Side-chain requirements of a minibinder against a CinA C-terminal domain-containing protein

The target is a CinA C-terminal domain-containing protein from Bacillota, or possibly one domain of it: MNNAEQLVDVLTRKGLTLGSVESFTGGLFAKKITDVSGASKCFVGALVTYSTELKIKLLGIDKDFIEDNGVVSWGVAQQMAIKGKKVLGTDICVSFTGNAGPNVCPGEASVGEVYMGIFYDNKIWAIPLKLDYDREKVREVAVNSVIDALLSIIGK

The starting design is a 68-residue minibinder: QKLKMFEFDLKNFDWEKEIEIYRENPKAVIEFLKSLSKKRLREILKTSPKADPELIKLVKKIAKEKRQ

This is the structural model for those sequences.
């Protein structure tokens, strides 16, 4: 049983619901979870807030907060998970923001700089990574890291 | 087992735990504190330890800079 299958199994047995808010991962977390037969028993859905405007418009994240911290930051990852949990109405919400590359604009996050959040039971976990991979591998490692983190947090 | 991640409790602020995280990754604590309301930061300050002026000074600075 792979880690996504284990996660769906443990969430279902515990009666916990899961949602996600993705940016650079483009829906990959949602896809990985929904590849599991029976995922609808725990997975509610996702928002792909790919642009900064959608993070503000759909989640209500303060524009000044994003400007002060940068859109690729732990702070924005935290707000995506917190606001996403409320919007999706789930027990758990995970978030992904980062620069998968290959391009970087001056003053923006470096290639491979990614931040993930997990919000559950009034606690927020931050997972900052700096990854030296191509674009697709950065996205895959980020998604797998959150699945592993959830299994560690929730238990078996 | 455990992944390298930083845990923050939005409801129950623990100064000793936050000081430990601050030593390892100041940016994580700064960004967490900036995500809190001015009111919440003032509540946190009411329980601050007197022996750690650097983190207390940071929380005061962030609270002062936030809008109502």
């Amino acid at each position: 049983m792979n880690n996504a299958e284990q996660l769906v199994d443990v969430l279902t047995r515990k009666g916990l619901t899961l949602g996600s808010v993705e940016s650079f991962t483009g829906g990959l977390f949602a896809k990985k979870i929904t590849d599991v037969s029976g995922a609808s028993k725990c997975f509610v859905g996702a928002l792909v807030t790919y642009s900064t405007e959608l993070k503000i418009k759909l989640l209500g994240i303060d524009k000044d907060f994003i400007e002060d911290n940068g859109v690729v930051s732990w702070g924005v990852a935290q707000q995506m998970a917190i606001k996403g949990k409320k919007v999706l109405g789930t027990d758990i919400c995970v978030s992904f923001t980062g620069n998968a590359g290959p391009n970087v604009c001056p003053g923006e996050a470096s290639v491979g700089e990614v931040y993930m959040g997990i919000f559950y039971d009034n606690k927020i976990w931050a997972i900052p990574l700096k990854l030296d991979y191509d674009r697709e591998k950065v996205r895959e490692v980020a998604v797998n890291s959150v699945i592993d983190a959830l299994l560690s947090i929730i238990g078996k | 087992q455990k992944l390298k991640m930083f845990e923050f409790d939005l409801k129950n602020f623990d100064w000793e735990k936050e000081i430990e995280i601050y030593r390892e990754n100041p940016k994580a604590v700064i960004e967490f504190l900036k995500s809190l309301s001015k009111k919440r930061l003032r509540e946190i300050l009411k329980t601050s330890p007197k022996a750690d002026p650097e983190l207390i000074k940071l929380v005061k600075k962030i609270a002062k800079e936030k809008r109502q």

The site has two parts. The binder's first strand pairs with a target strand running from Lys123 to Leu129, while its second helix lies against a helical surface bearing target Phe65, Asp68, Trp74 and Gly75. All structures and changes in binding are computed, and none is confirmed by measurement. Substitutions are always in the binder, and each mutant is compared with the parent sequence, the best design up to that point.

The first mutant is F6L+E31D. Binder Phe6 touches target Pro128 and pairs its backbone with Ala126, while binder Glu31 hydrogen-bonds to the backbone of target Trp74 and Gly75. The prediction is a neutral change, and the parent sequence stays. Leu6 keeps the pairing and meets target Trp74, whereas Asp31 hydrogen-bonds only to Gly75. Opposing effects may cancel.

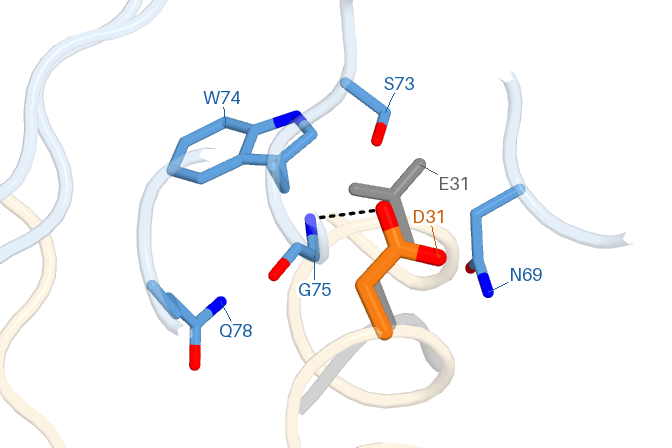
E31D, with the old side chain gray, the new one orange, and target residues including Trp74 and Gly75 blue. Only one of the repeated predictions is pictured each time, with dashes for its possible hydrogen bonds; the discussion ignores those that don't recur across predictions.

L3Q+D9E alters Leu3, which lies on target Ser145 and Ala149, and Asp9, which touches target Lys123. Against the parent sequence, it is predicted to lose on binding. No reliable bound arrangement emerges. Removing a hydrophobic contact is a plausible cause, although the substitutions cannot be separated.

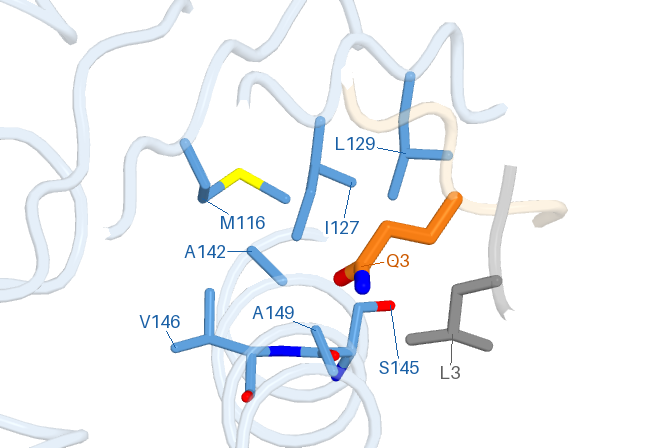
L3Q overlaid on the earlier pose, near target Ile127, Ser145 and Ala149.

In L10T+S35G, the original Leu10 contacts target Ile82, Phe119, Asn122 and Ile124, and Ser35 rests on target Phe65. The pair is computed to be beneficial and becomes the parent sequence. Thr10 gives up target Ile82 but keeps its backbone pairing with Asn122 and adds a hydrogen bond to that residue's backbone. Gly35 only grazes target Phe65 and Gln79. Either the added bond or extra room beside the helix could account for the gain.

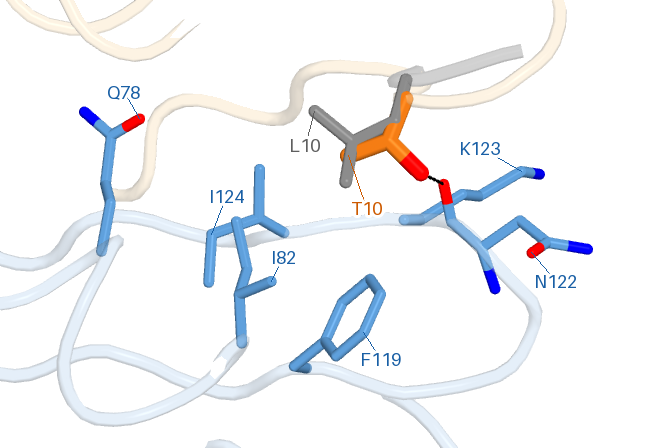
L10T among target Phe119, Asn122 and Ile124.

K27D+K34F replaces Lys27, which leans on target Trp74, and Lys34, which touches target Phe65 and forms a salt bridge with Asp68. The modelled result is a large setback, with no dependable placement of the binder. Phenylalanine cannot supply the salt bridge, which may be part of the cause.

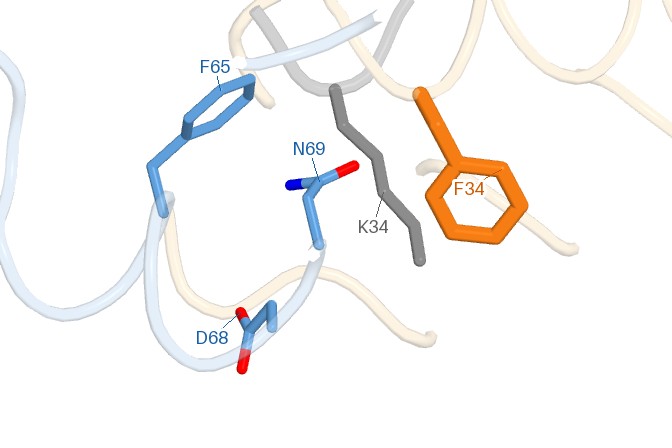
K34F beside target Phe65, Asp68 and Asn69.

E31K+K34E reverses the charges of Glu31, at target Asn69, Trp74 and Gly75, and Lys34, at target Phe65 and Asp68. It is expected to lose heavily to the parent sequence, and its position is unresolved. Lysine cannot accept hydrogen bonds as glutamate does, and Glu34 probably repels target Asp68.

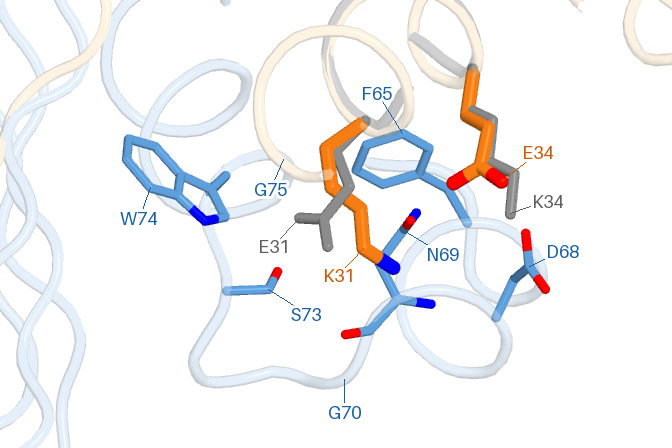
E31K+K34E overlaid on the earlier pose, near target Asp68, Trp74 and Gly75.

F8W enlarges Phe8, which meets target Ile124 through both backbone pairing and packing. For predicted binding, this is strongly detrimental. Trp8 retains those contacts and reaches target Gln78, but binder Asn25 loses target Trp74. The larger ring seems to disturb neighbouring packing.

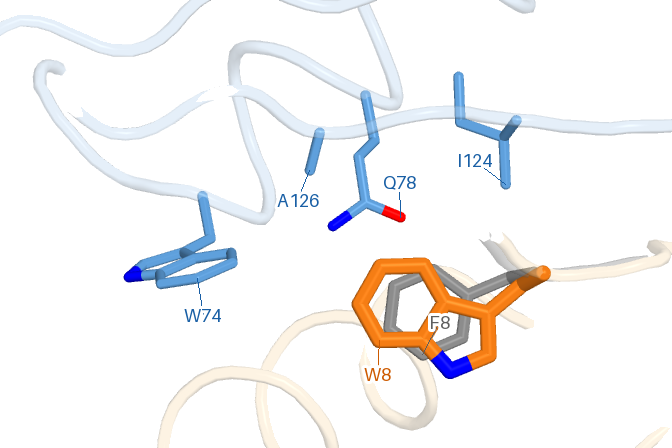
F8W among target Trp74, Gln78 and Ile124.

T10F replaces the threonine that hydrogen-bonds to target Asn122 and touches Phe119 and Ile124. The computed outcome is a setback. Phe10 keeps the backbone pairing and reaches target Ile82, but loses the extra hydrogen bond and the former packing. A small polar group apparently suits this loop better than hydrophobic bulk.

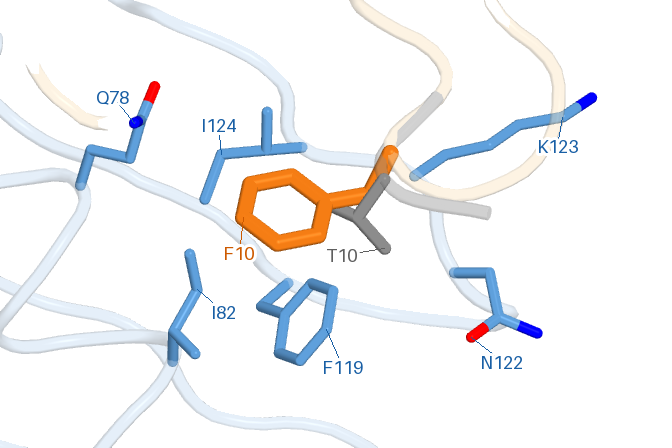
T10F near target Ile82, Phe119 and Asn122.

D9E+G35F changes residues in only light contact, Asp9 with target Asn122 and Lys123, and Gly35 with target Phe65 and Gln79. Predicted binding falls far below that of the parent sequence, and no credible complex forms. A ring in place of glycine may crowd the helix, though Glu9 could contribute.

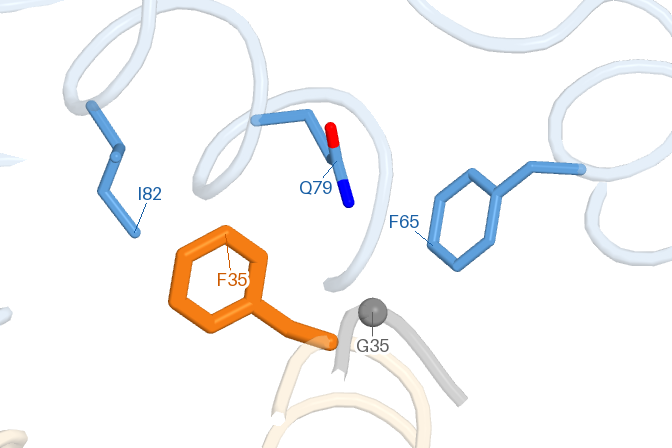
G35F facing target Phe65, Gln79 and Ile82.

E31D, now alone, shortens the glutamate that touches target Asn69 and bonds to the backbone of Trp74 and Gly75. It is modelled as detrimental. Asp31 still touches target Trp74 but makes neither hydrogen bond, presumably for lack of reach. Binder Met5, Phe6 and Phe8 also lose packing, and new salt bridges from binder Arg67 to target Asp64 and Asp68 do not compensate.

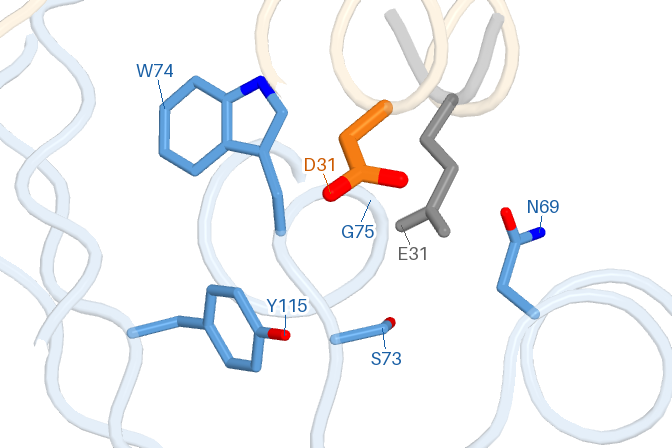
E31D beside target Asn69, Trp74 and Gly75.

L3K+K27D alters Leu3, seated on target Ile127, Leu129, Ser145 and Ala149, and Lys27, against target Trp74. The prediction is a setback. Neither new residue holds a lasting contact. A charge probably suits the largely nonpolar patch poorly, and aspartate lacks lysine's long aliphatic stem for lying along a ring.

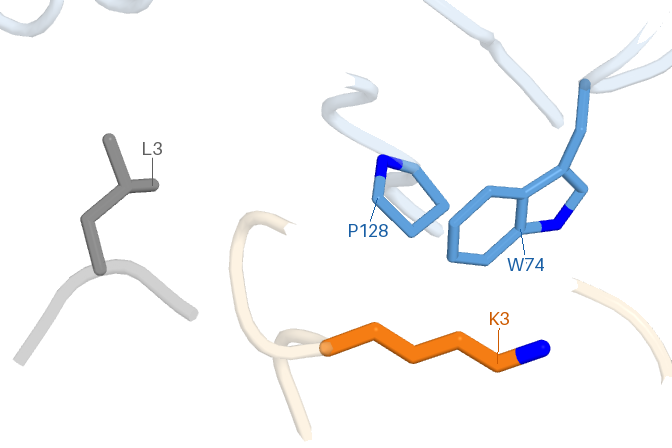
L3K, with the old binder overlaid on the new pose, near target Trp74 and Pro128.

F8Y adds a hydroxyl to the ring resting on target Ile124. It is expected to lose on binding by a wide margin. Tyr8 keeps that contact and gains target Trp74, but binder Asn25 and Ala28 leave Trp74, and binder Met5 leaves Ile127. New polar contacts at the binder's C terminus do not offset this. As with tryptophan, extra size seems to disrupt nearby packing.

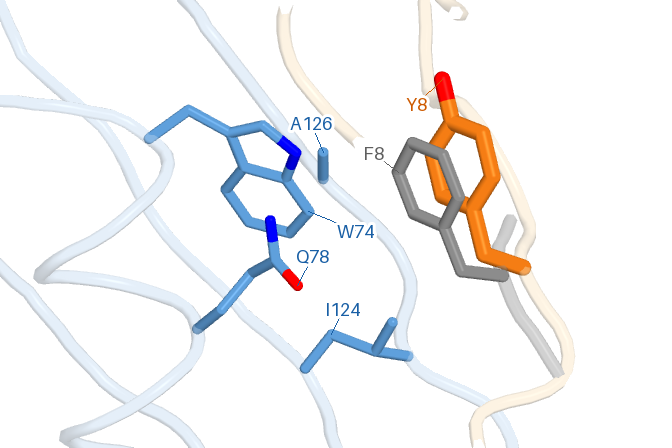
F8Y among target Trp74, Gln78 and Ile124.

F6Y+E31Q changes Phe6, on target Trp74 and Pro128, and Glu31, bonded to the backbone of target Trp74 and Gly75. For computed binding it is neutral, and it is not carried forward. Tyr6 preserves the old contacts, while Gln31 keeps the hydrogen bonds and adds another to target Ser73. Length and hydrogen bonding may therefore matter more than charge at position 31.

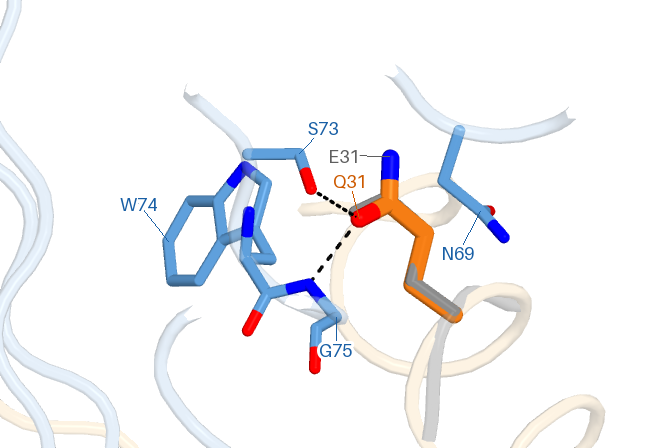
E31Q beside target Ser73, Trp74 and Gly75.

F8D+E31V replaces Phe8, on target Ile124, and Glu31, at target Trp74 and Gly75. The predicted result is a major setback, and the binder cannot be placed with confidence. Losing aromatic packing and side-chain hydrogen bonds together probably undermines both parts of the interface.

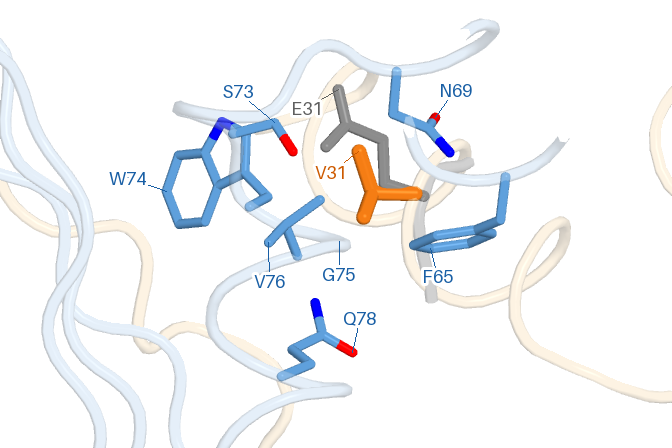
E31V overlaid on the earlier pose, near target Asn69, Trp74 and Gly75.

K4I+E7P alters Lys4, which skims target Ala126 to Pro128, and Glu7, which forms a salt bridge with target Lys123 and a hydrogen bond with Trp125. It is modelled to lose badly against the parent sequence. The binder shifts, and although Ile4 meets target Pro128, Pro7 has no stable partner. Binder Met5 and Thr10 lose packing on target Ile153 and Asn122, respectively. Proline likely distorts the strand as well as removing the salt bridge.

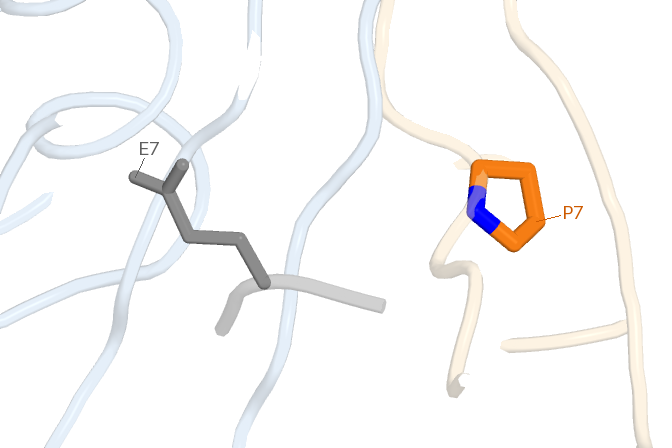
E7P, with the old binder overlaid on the new pose.

L3N+D9E changes Leu3, on the patch around target Ile127 and Ala149, and Asp9, loosely beside target Asn122 and Lys123. It is predicted to be detrimental. Asn3 retains only target Leu129, Glu9 settles against target Lys123, and binder Asn25 loses target Trp74. This fits a hydrophobic preference at position 3, though neither substitution is tested alone.

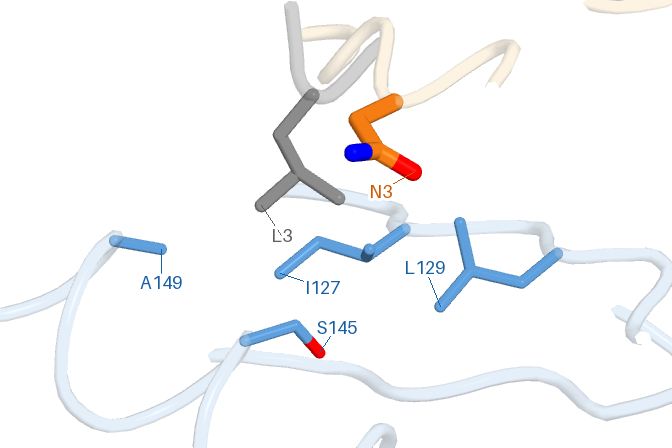
L3N near target Ile127, Leu129, Ser145 and Ala149.

A28E replaces a methyl group lying against target Trp74. The computed outcome is a large setback, with no well-defined complex. The space beside the ring is probably too tight for a long, charged side chain.

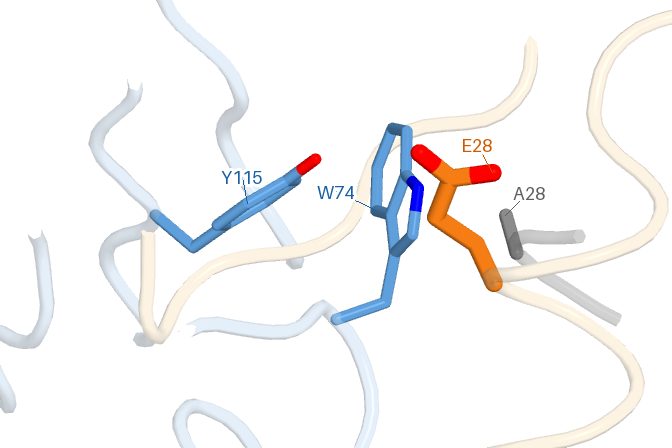
A28E overlaid on the earlier pose, near target Trp74 and Tyr115.

N25V changes a loop asparagine that also touches target Trp74. Against the parent sequence, it is expected to lose heavily. No trustworthy pose results, and the branched, nonpolar valine may be a poor fit for this loop.

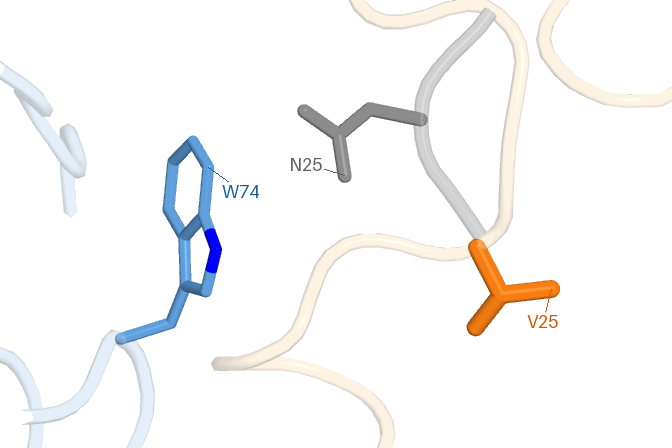
N25V overlaid on the earlier pose, beside target Trp74.

N25E replaces the same asparagine on target Trp74. For predicted binding it is strongly beneficial, and it becomes the parent sequence. Glu25 still touches that ring, while binder Phe6 and Thr10 lose packing on target Pro128 and Ile124, respectively. The contacts do not explain the gain, though the loop may prefer a flexible polar residue.

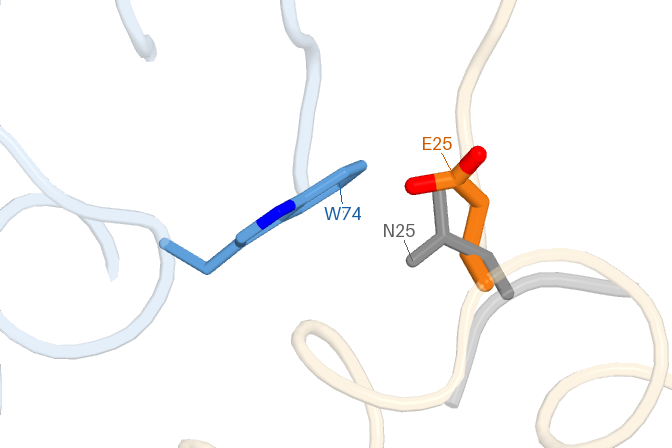
N25E beside target Trp74.

The best design overall carries L10T+N25E+S35G and is predicted to bind far better than the starting design, with a confidently modelled interface: QKLKMFEFDTKNFDWEKEIEIYREEPKAVIEFLKGLSKKRLREILKTSPKADPELIKLVKKIAKEKRQ

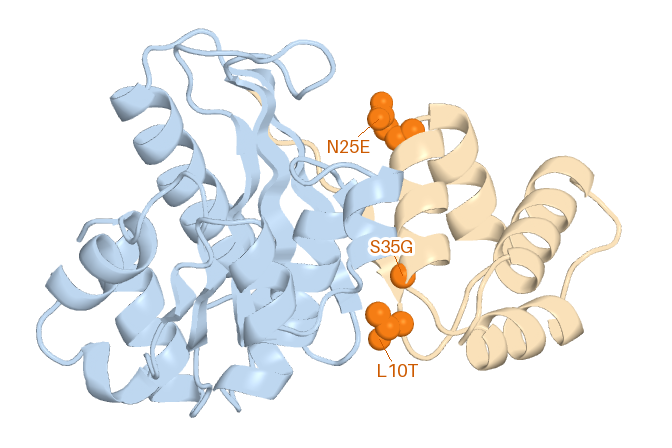
The final complex, with the target pale blue, the binder pale orange and side chains that differ from the start as orange spheres.

Along the target strand, the predictions favor backbone pairing from binder positions 6, 8 and 10 to target Ala126, Ile124 and Asn122. Position 8 does best with phenylalanine, and position 10 with a small hydrogen-bonding threonine, whereas position 6 appears to tolerate leucine or tyrosine. Hydrophobic binder Leu3 and Met5 cover the patch around target Ile127, and binder Glu7 complements target Lys123.

On the helical surface, the predictions favor surrounding target Trp74 with glutamate at binder position 25, a small alanine at 28, and glutamate or perhaps glutamine at 31, long enough to reach the target backbone. Binder Phe32 rests on target Gln78 and Ile124, binder Lys34 pairs with target Asp68, and position 35 stays small. Single substitutions argue against larger rings at 8, phenylalanine at 10, valine at 25, glutamate at 28 and aspartate at 31. Combined substitutions argue, less certainly, against polar residues at 3, proline in the strand, aspartate at 27, loss of the positive charge at 34 and bulk at 35.